Mutating an antibody against a DUF4250 protein

A tryptophan at the very end of the chain marks this site on a DUF4250 domain-containing protein from Bacteroidales. The site is largely helical, and the binder is an antibody Fv. All structures and binding effects described here are computed predictions, not measurements.

Target: MLPEIKGEKYMTVLPEDPMILFSFINTKLRDNYVSLDELCDDMHISKADLVAKLGSVGFEYNPQQNKFW

Starting design: VH: QVQLVQSGAEVKKPGSSVKVSCKASGGSSSDIFIHWVRQAPGQGLEWMGIIYLSKGITYYNQRFKGRVTITADESTSTAYMELSSLRSEDTAVYYCARPGVDDRQPFILGVWGQGTLVTVSS VL: DIVMTQTPLSLSVTPGQPASISCRSSQSIPDIDGIYFLHWYLQKPGQSPQLLIYEVSNRASGVPDRFSGSGSGTDFTLKISRVEAEDVGVYYCMQVYQAPATFGQGTKLEIK

Predicted structure:
């Protein structure tokens, strides 16, 4: 039996390209989540890393519209 | 009824540049993404790049790096594509395209311009 | 770059008969948490391309239900259950999983 493998969390694979990542995250925020915190908690994504990656190309999170822009 | 209207056909000599415009109308959105896609005569579609109009953020197909520049004038909802150092192989119809008004996915191209023929000949 | 390969490159179909177009990618195009990165376009003669199917299987607005899409991984298929004269044109698949976005080389559908 391999309990460590079975119990190990599997990280969600995200698109590496920033423009494709932007598209993916905004679709999820539109359809499935009311906030970036909820998305990051549920999908096991580092919010800081996500914000930094999208920010490196100029995208910022707008909490009022619940999307990157 | 979102529309994209492009500038007219151009005939250019090798080594020169061309700048094609694409005006978005009929939508109310502040979040306009414009793609540029070209099609050489009798050939398929080739993606060139994208711009987010409000921030001027661009992403280019690296095949065209150094030769393509995409810019925007947010006040007129117009994107521009400039291709420099033209060669005969750049003869193509150049399309602009964008996502639909309610789509947060910038790569689903629901609206297309009419196309602009650029002919490069000596 | 992800290369998209369409087969066949040309189809001649009797009206009322089915058609099937294959699109194969050089790398897996995953779905990620229900988000899909493969779309289909139709370019009718003398026209700009138009969106036909988005996210593998969803018909764009105004697209008849005789069009359907399916597939996963490296293999995607567009089907037309009964070809009509208005379906003539070139069909392109497009991946948007990895930049640069890339199209298949196109499948020309003709009536005959």
């Amino acid at each position: 039996m391999l309990p460590e493998i079975k119990g190990e969390k599997y990280m969600t694979v995200l698109p590496e390209d920033p423009m494709i990542l932007f598209s993916f995250i905004n679709t999820k925020l539109r359809d499935n989540y009311v906030s970036l915190d909820e998305l990051c908690d549920d999908m096991h994504i580092s919010k800081a890393d996500l914000v930094a990656k999208l920010g490196s190309v100029g995208f910022e999170y707008n909490p009022q519209q619940n999307k990157f822009w | 009824q979102v529309q994209l209207v492009q500038s007219g056909a151009e005939v250019k000599k090798p080594g020169s540049s061309v700048k094609v415009s694409c005006k978005a109308s009929g939508g109310s959105s502040s979040d306009i993404f414009i793609h540029w896609v070209r099609q050489a005569p009798g050939q398929g579609l080739e993606w060139m790049g994208i711009i987010y109009l409000s921030k001027g953020i661009t992403y280019y197909n690296q095949r065209f790096k150094g030769r393509v520049t995409i810019t925007a004038d947010e006040s007129t909802s117009t994107a521009y594509m400039e291709l420099s150092s033209l060669r005969s192989e750049d003869t193509a119809v150049y399309y602009c395209a964008r996502p639909g008004v309610d789509d947060r996915q910038p790569f689903i191209l629901g609206v297309w311009g009419q196309g602009t023929l650029v002919t490069v000949s000596s | 770059d992800i290369v998209m390969t369409q087969t066949p490159l040309s189809l001649s179909v009797t009206p009322g008969q089915p058609a099937s177009i294959s699109c194969r990618s050089s790398q897996s195009i995953p779905d990620i948490d229900g988000i899909y990165f493969l779309h289909w376009y139709l370019q009718k003669p003398g026209q700009s391309p138009q969106l036909l199917i988005y996210e593998v299987s969803n018909r764009a607005s105004g697209v008849p239900d005789r069009f359907s899409g399916s597939g996963s991984g490296t293999d995607f298929t567009l089907k037309i259950s009964r070809v009509e004269a208005e379906d003539v044109g070139v069909y392109y698949c497009m991946q948007v999983y990895q930049a640069p976005a890339t199209f298949g080389q196109g499948t020309k559908l003709e009536i005959k």

Binder residues carry H: (heavy chain) or L: (light chain), and target residues have no prefix. Numbering runs sequentially along each chain, not by an antibody scheme. Each candidate is made from the parent sequence, the best design so far.

1. Q: If H:Arg104 to Lys and L:Tyr97 to Phe were the only differences from the parent sequence, would binding remain the same? A: Yes, it is predicted to stay about the same. In CDR-H3, lysine lies against Arg30 as arginine does, and its backbone adds hydrogen bonds to Thr27 and Arg30. Either ring at L:97 only grazes the target. Neither mutation is kept.

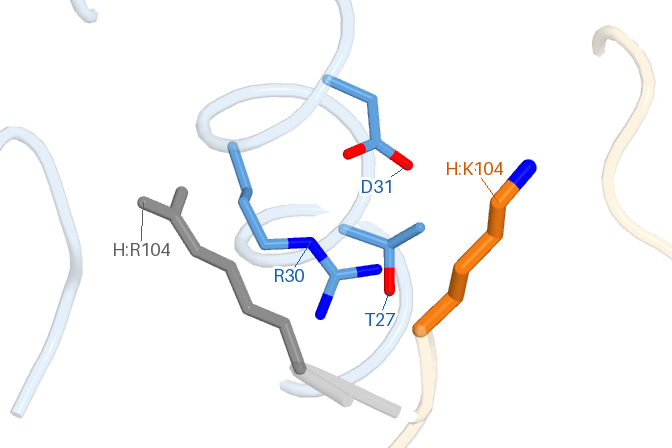
H:Arg104 to Lys near target Thr27, Arg30 and Asp31, with the old side chain gray, the new one orange and target residues blue. Here and below, any dashes link polar atoms that lie close in one sampled model; a bond that most other predictions lack is treated as absent in the text.

2. Q: Where does the H:Ile50 to Arg candidate land relative to the parent sequence? A: Far below it in predicted binding. Isoleucine in CDR-H2 rests on Met19. A long, charged side chain probably suits that nonpolar contact poorly, though the arginine complex cannot be modelled reliably. Isoleucine stays.

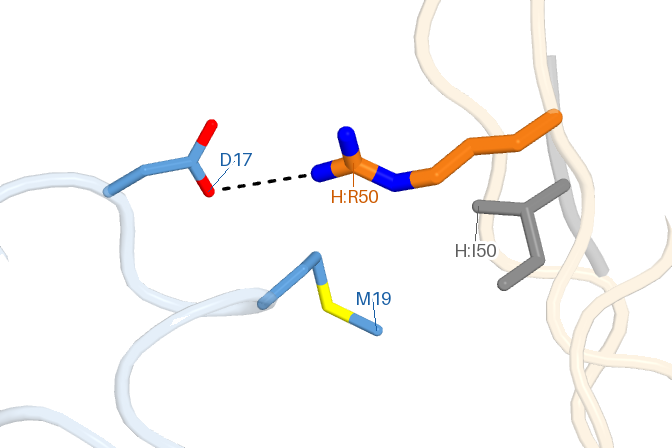
H:Ile50 to Arg near target Asp17 and Met19.

3. Q: True or false: H:Arg104 to Pro would cost the binder some binding. A: False; predicted binding is retained. Packing against Arg30 gives way to backbone hydrogen bonds with Thr27 and Arg30, suggesting that the arginine side chain is dispensable. The parent sequence is unchanged.

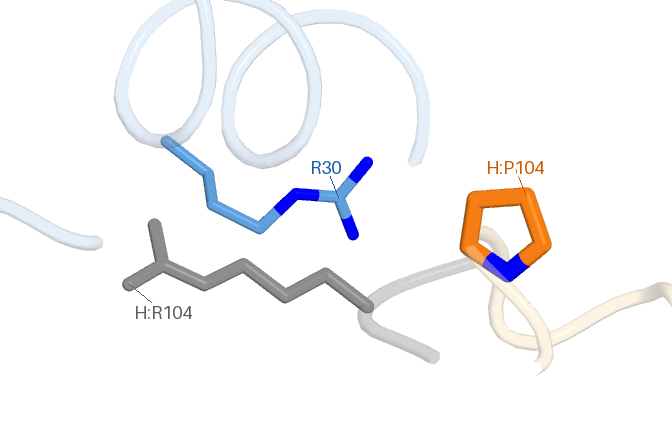
H:Arg104 to Pro beside target Arg30.

4. Q: Does L:Asp33 to Gln impair binding? A: No; modelled binding is left intact. This CDR-L1 position loses its salt bridge to Lys28, but keeps its backbone hydrogen bond there, still touches Lys28 and Met43, and now reaches Phe24. The negative charge appears unnecessary. Glutamine is not adopted.

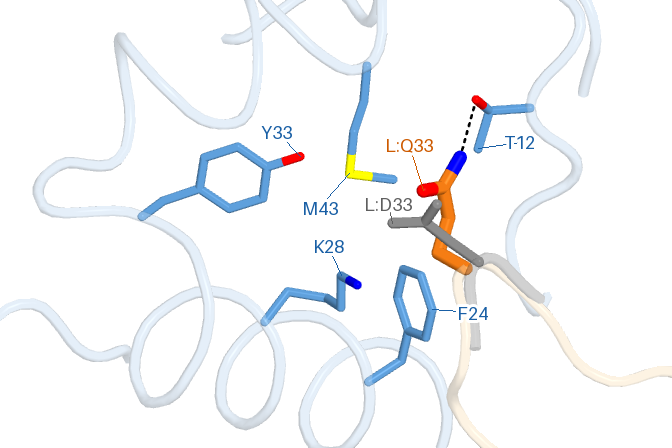
L:Asp33 to Gln near target Phe24, Lys28 and Met43.

5. Q: How would binding shift with L:Asp33 to Ala and L:Ala99 to Met? A: It is predicted to strengthen. Alanine gives up the salt bridge and the Met43 contact, but meets Phe24 and preserves the backbone bond to Lys28. In CDR-L3, methionine extends the packing from Asp17 to Ile20 and adds a backbone hydrogen bond to Asp17. Better nonpolar contact may explain the gain, though neither mutation is tested alone. Both carry forward.

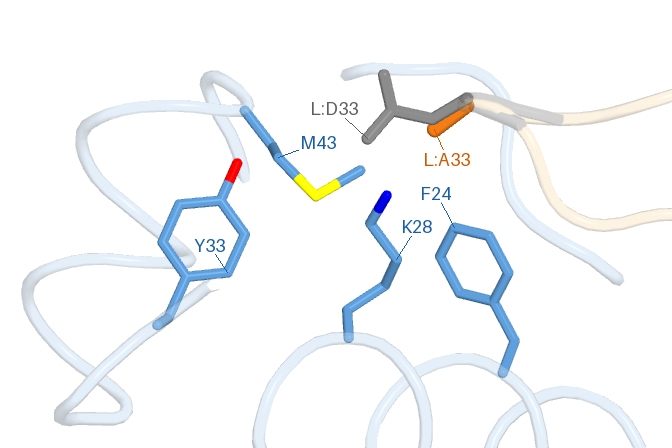
L:Asp33 to Ala near target Phe24, Lys28 and Met43.

6. Q: Does binding rise after H:Pro106 to Val? A: Yes, computed binding rises. Valine sits against Phe22 and Ser23 as proline does, and adds a backbone hydrogen bond to Ser23. Removing the proline ring supplies an amide hydrogen and frees the backbone, either of which could allow that bond. Valine joins the parent sequence.

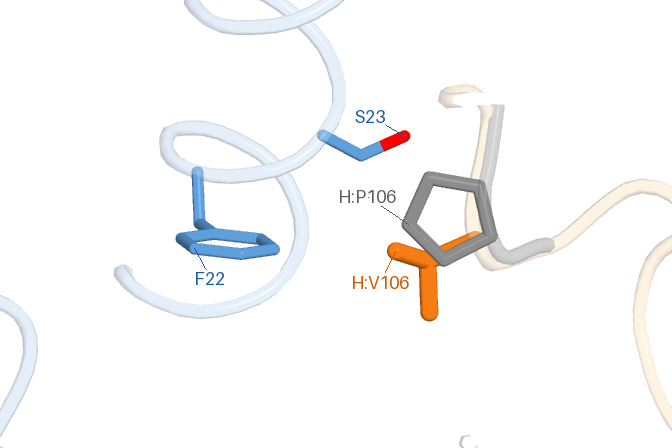
H:Pro106 to Val beside target Phe22 and Ser23.

7. Q: If only H:Asp102 to Leu and H:Phe107 to Tyr were introduced, would binding remain the same? A: No, it is expected to decrease. Leucine loses aspartate's backbone hydrogen bond to Arg30 and finds no lasting contact. Tyrosine still covers Met19 and Ile20 and also touches Ser23. Elsewhere, the bond from L:Met99 to Asp17 disappears. Either mutation could be responsible, and both are dropped.

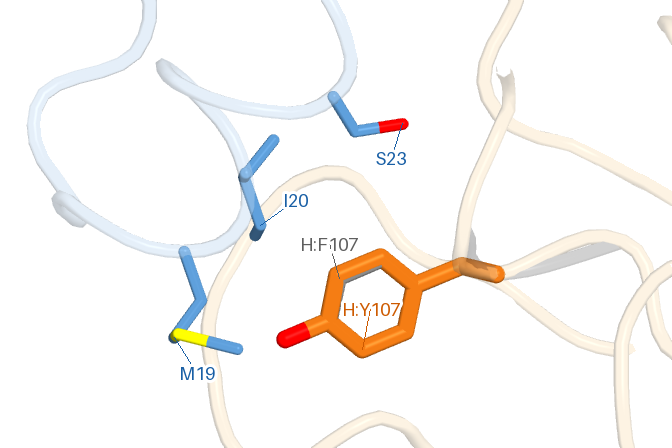
H:Phe107 to Tyr near target Met19, Ile20 and Ser23.

8. Q: Where does the candidate with H:Asp31 to Tyr and L:Tyr97 to Gly land relative to the parent sequence? A: Below it, by prediction. In CDR-H1, tyrosine trades the Lys67 salt bridge for contact with Phe22 and a hydrogen bond to Asn26. Glycine removes a ring that hardly meets the target but may support its neighbours: L:Phe37 loses Pro15, and L:Met99 loses its bond to Asp17. The effects cannot be separated, and neither mutation is kept.

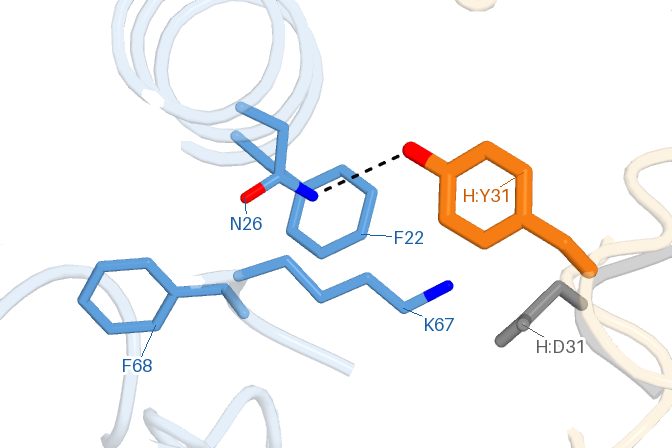
H:Asp31 to Tyr near target Phe22, Asn26 and Lys67.

9. Q: True or false: L:Ile35 to Phe with L:Phe37 to Leu would cost some binding. A: True, the model predicts a loss. At L:35, phenylalanine keeps Phe24 and Thr27 but loses Lys28. At L:37, leucine lets go of Pro15 and Ile20. Both replacements are hydrophobic, so shape and reach probably matter. The pair is set aside.

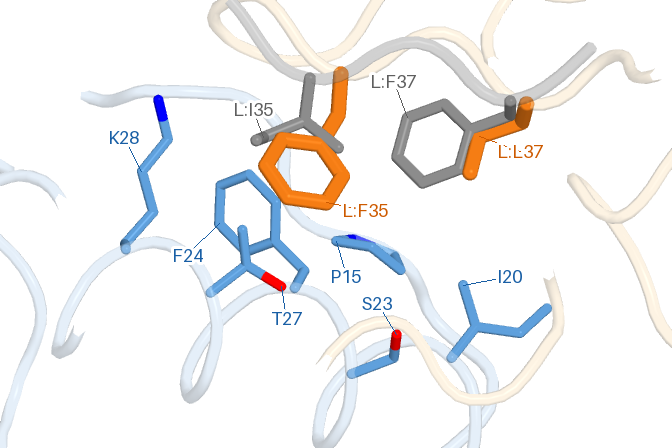
L:Ile35 to Phe and L:Phe37 to Leu near target Pro15, Ile20, Phe24, Thr27 and Lys28.

10. Q: Do H:Phe33 to Ile and H:Arg104 to Gly impair binding? A: Yes, predicted binding is impaired. Isoleucine only brushes Phe22, where the ring makes solid contact. In this parent sequence, H:Arg104 lies along Asn26, Arg30 and Lys67 and hydrogen-bonds to the backbones of Asn26, Gln65 and Asn66; glycine offers just a backbone bond to Thr27. Earlier tolerance at H:104 points toward the lost ring, but glycine may also loosen the loop. Both are discarded.

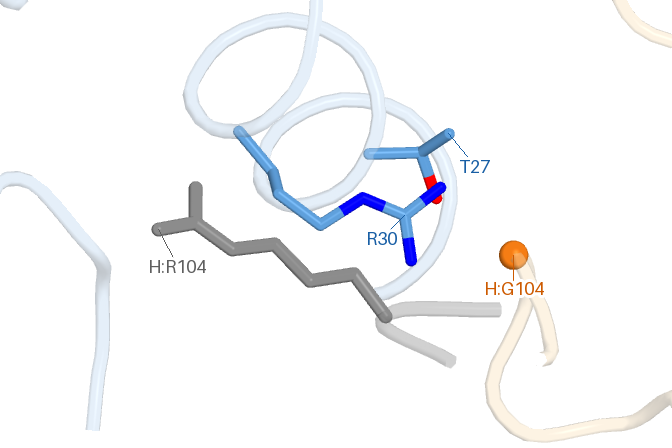
H:Arg104 to Gly near target Thr27 and Arg30.

11. Q: How would binding shift if the binder took on H:Gln105 to Arg and H:Ile108 to Val? A: It is expected to strengthen. Arginine keeps glutamine's contact with Thr27, despite bringing a positive charge near Arg30. Neither residue at H:108 steadily touches the target. The benefit may come from a resettled CDR-H3, since H:Asp102 gains a salt bridge to Arg30 and the H:Arg104 backbone bonds to Ser23 and Thr27. The mutations carry forward as a pair.

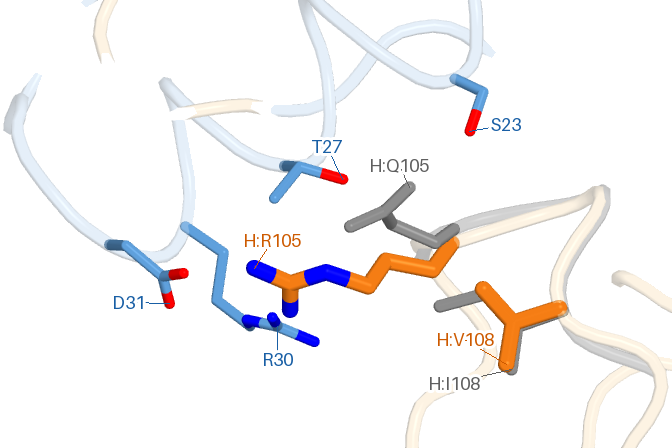
H:Gln105 to Arg and H:Ile108 to Val with target Ser23, Thr27 and Arg30.

12. Q: Does binding rise after H:Lys55 to Arg and L:Ile32 to Asp? A: No, computed binding falls sharply. Arginine reproduces lysine's packing on Trp69 and its hydrogen bonds to the Gly58 and Trp69 backbones. Aspartate abandons isoleucine's contacts with Val13, Leu14, Pro15 and Phe24, and merely skims Met11. Offering a charge to that hydrophobic patch is the likelier cause, although it is not tested alone. Neither mutation stays.

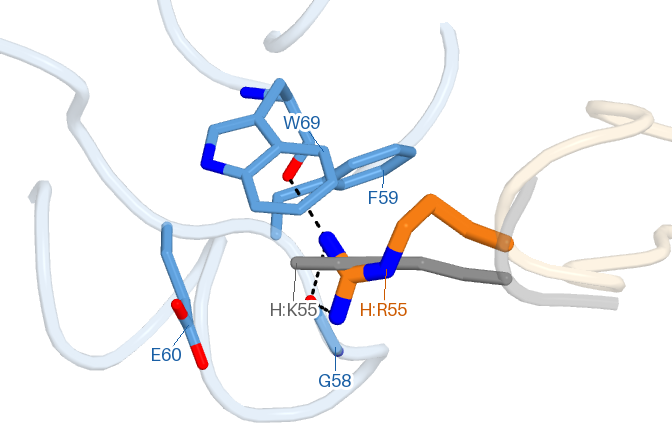
H:Lys55 to Arg near target Gly58, Phe59, Glu60 and Trp69.

13. Q: If H:Ile50 to Leu and H:Phe107 to Tyr were the only differences, would binding remain the same? A: No, it is predicted to decrease. Both positions still touch Met19, and H:107 still touches Ile20. H:Arg104 loses its backbone bond to Thr27 while H:Tyr59 gains a hydrogen bond to Asp17, so the contacts give no clear explanation. The parent sequence stands.

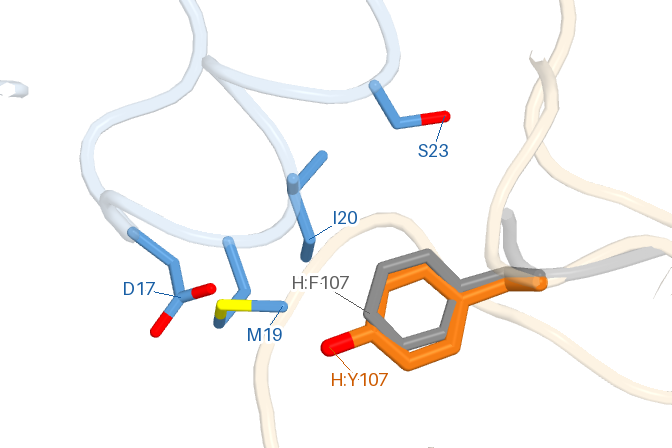
H:Phe107 to Tyr near target Asp17, Met19, Ile20 and Ser23.

14. Q: Where does the candidate with H:Ser29 to Lys and H:Arg104 to Pro land relative to the parent sequence? A: On par in predicted binding. H:29 makes no stable contact either way. Proline keeps only the Ser23 bond among arginine's hydrogen bonds, but nestles against Asn26, Thr27 and Arg30. The H:Asp102 salt bridge goes, perhaps offset by a new one between H:Lys55 and Glu60. Neither mutation is adopted.

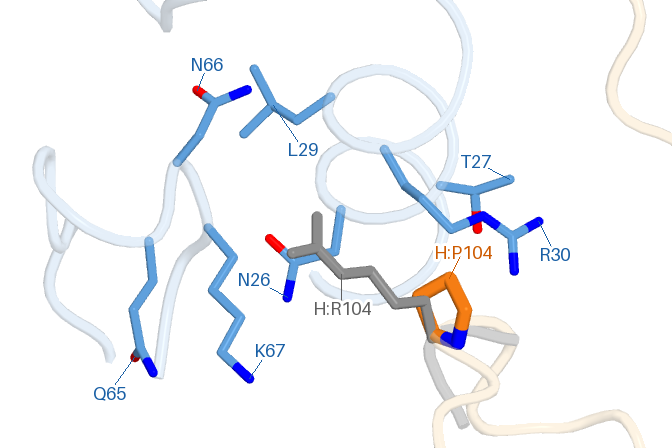
H:Arg104 to Pro near target Asn26, Thr27, Arg30 and Lys67.

15. Q: True or false: H:Tyr52 to Ile with H:Arg104 to Asp would cost some binding. A: True, and the predicted loss is large. Isoleucine still meets Phe59 and Trp69, but H:Lys55 loses its bond to the Trp69 backbone. Aspartate sheds the bonds to Asn26, Thr27 and Asn66 and pairs with Arg30, which loses its salt bridge to H:Asp102. The missing ring, competition between the acids, or both may be responsible. Both mutations are dropped.

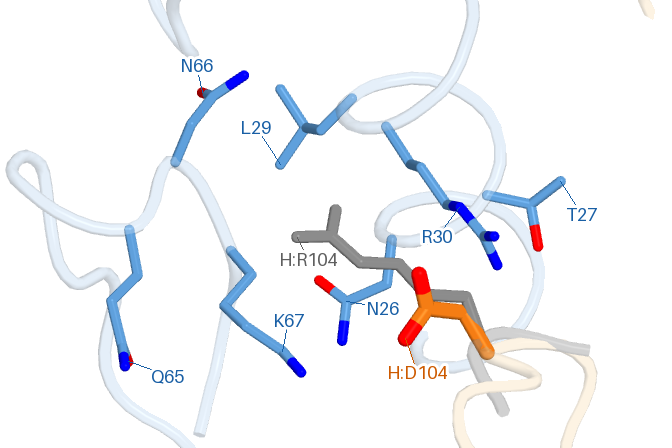
H:Arg104 to Asp near target Asn26, Thr27, Arg30 and Asn66.

16. Q: Does L:Phe37 to Val impair binding? A: Yes, modelled binding is impaired. Like leucine earlier, valine loses Pro15 and Ile20, and CDR-H3 also gives up polar contacts with Ser23, Thr27 and Arg30. This lone mutation suggests that L:37 needs the reach of the ring. Phenylalanine stays.

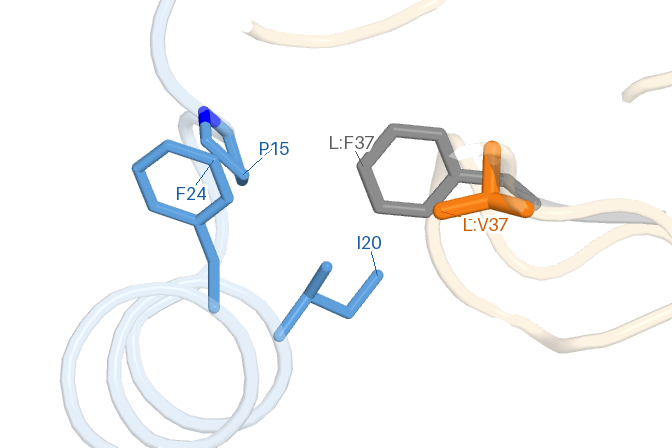
L:Phe37 to Val near target Pro15, Ile20 and Phe24.

The best design is candidate 11, predicted to bind far better than the start. It carries L:Asp33 to Ala, L:Ala99 to Met, H:Pro106 to Val, H:Gln105 to Arg and H:Ile108 to Val.

Final design: VH: QVQLVQSGAEVKKPGSSVKVSCKASGGSSSDIFIHWVRQAPGQGLEWMGIIYLSKGITYYNQRFKGRVTITADESTSTAYMELSSLRSEDTAVYYCARPGVDDRRVFVLGVWGQGTLVTVSS VL: DIVMTQTPLSLSVTPGQPASISCRSSQSIPDIAGIYFLHWYLQKPGQSPQLLIYEVSNRASGVPDRFSGSGSGTDFTLKISRVEAEDVGVYYCMQVYQMPATFGQGTKLEIK

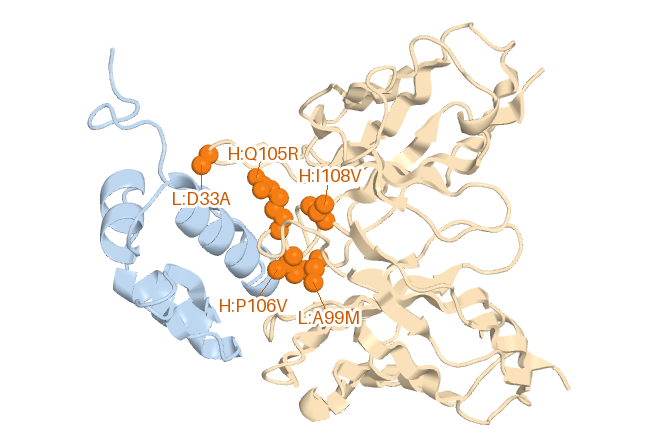
The final complex, with the target pale blue, the binder pale orange and side chains that differ from the start as orange spheres.

Against this target, the predictions favor well-fitted nonpolar side chains: L:Ile32 and L:Ile35 around Phe24, L:Phe37 across Pro15 and Ile20, H:Ile50 and H:Phe107 on Met19, and rings at H:33 and H:52 against Phe22, Phe59 and Trp69. Single mutations support H:Ile50 and L:Phe37; the rest are inferred from pairs. The predictions also favor valine at H:106, with its backbone bond to Ser23, a small L:33 together with methionine at L:99, and arginine at H:105 together with valine at H:108.

Polar contacts complete the modelled interface: H:Asp31 with Lys67, H:Asp102 with Arg30, and H:Lys55 with the Gly58 and Trp69 backbones. A salt bridge to Lys28 appears optional, and H:104 tolerates lysine or proline, whereas glycine and aspartate there occur only in pairs predicted to bind less well. Above all, the predictions favor keeping charge away from the hydrophobic contacts at H:50 and L:32, and avoiding smaller aliphatic replacements for the contacting rings.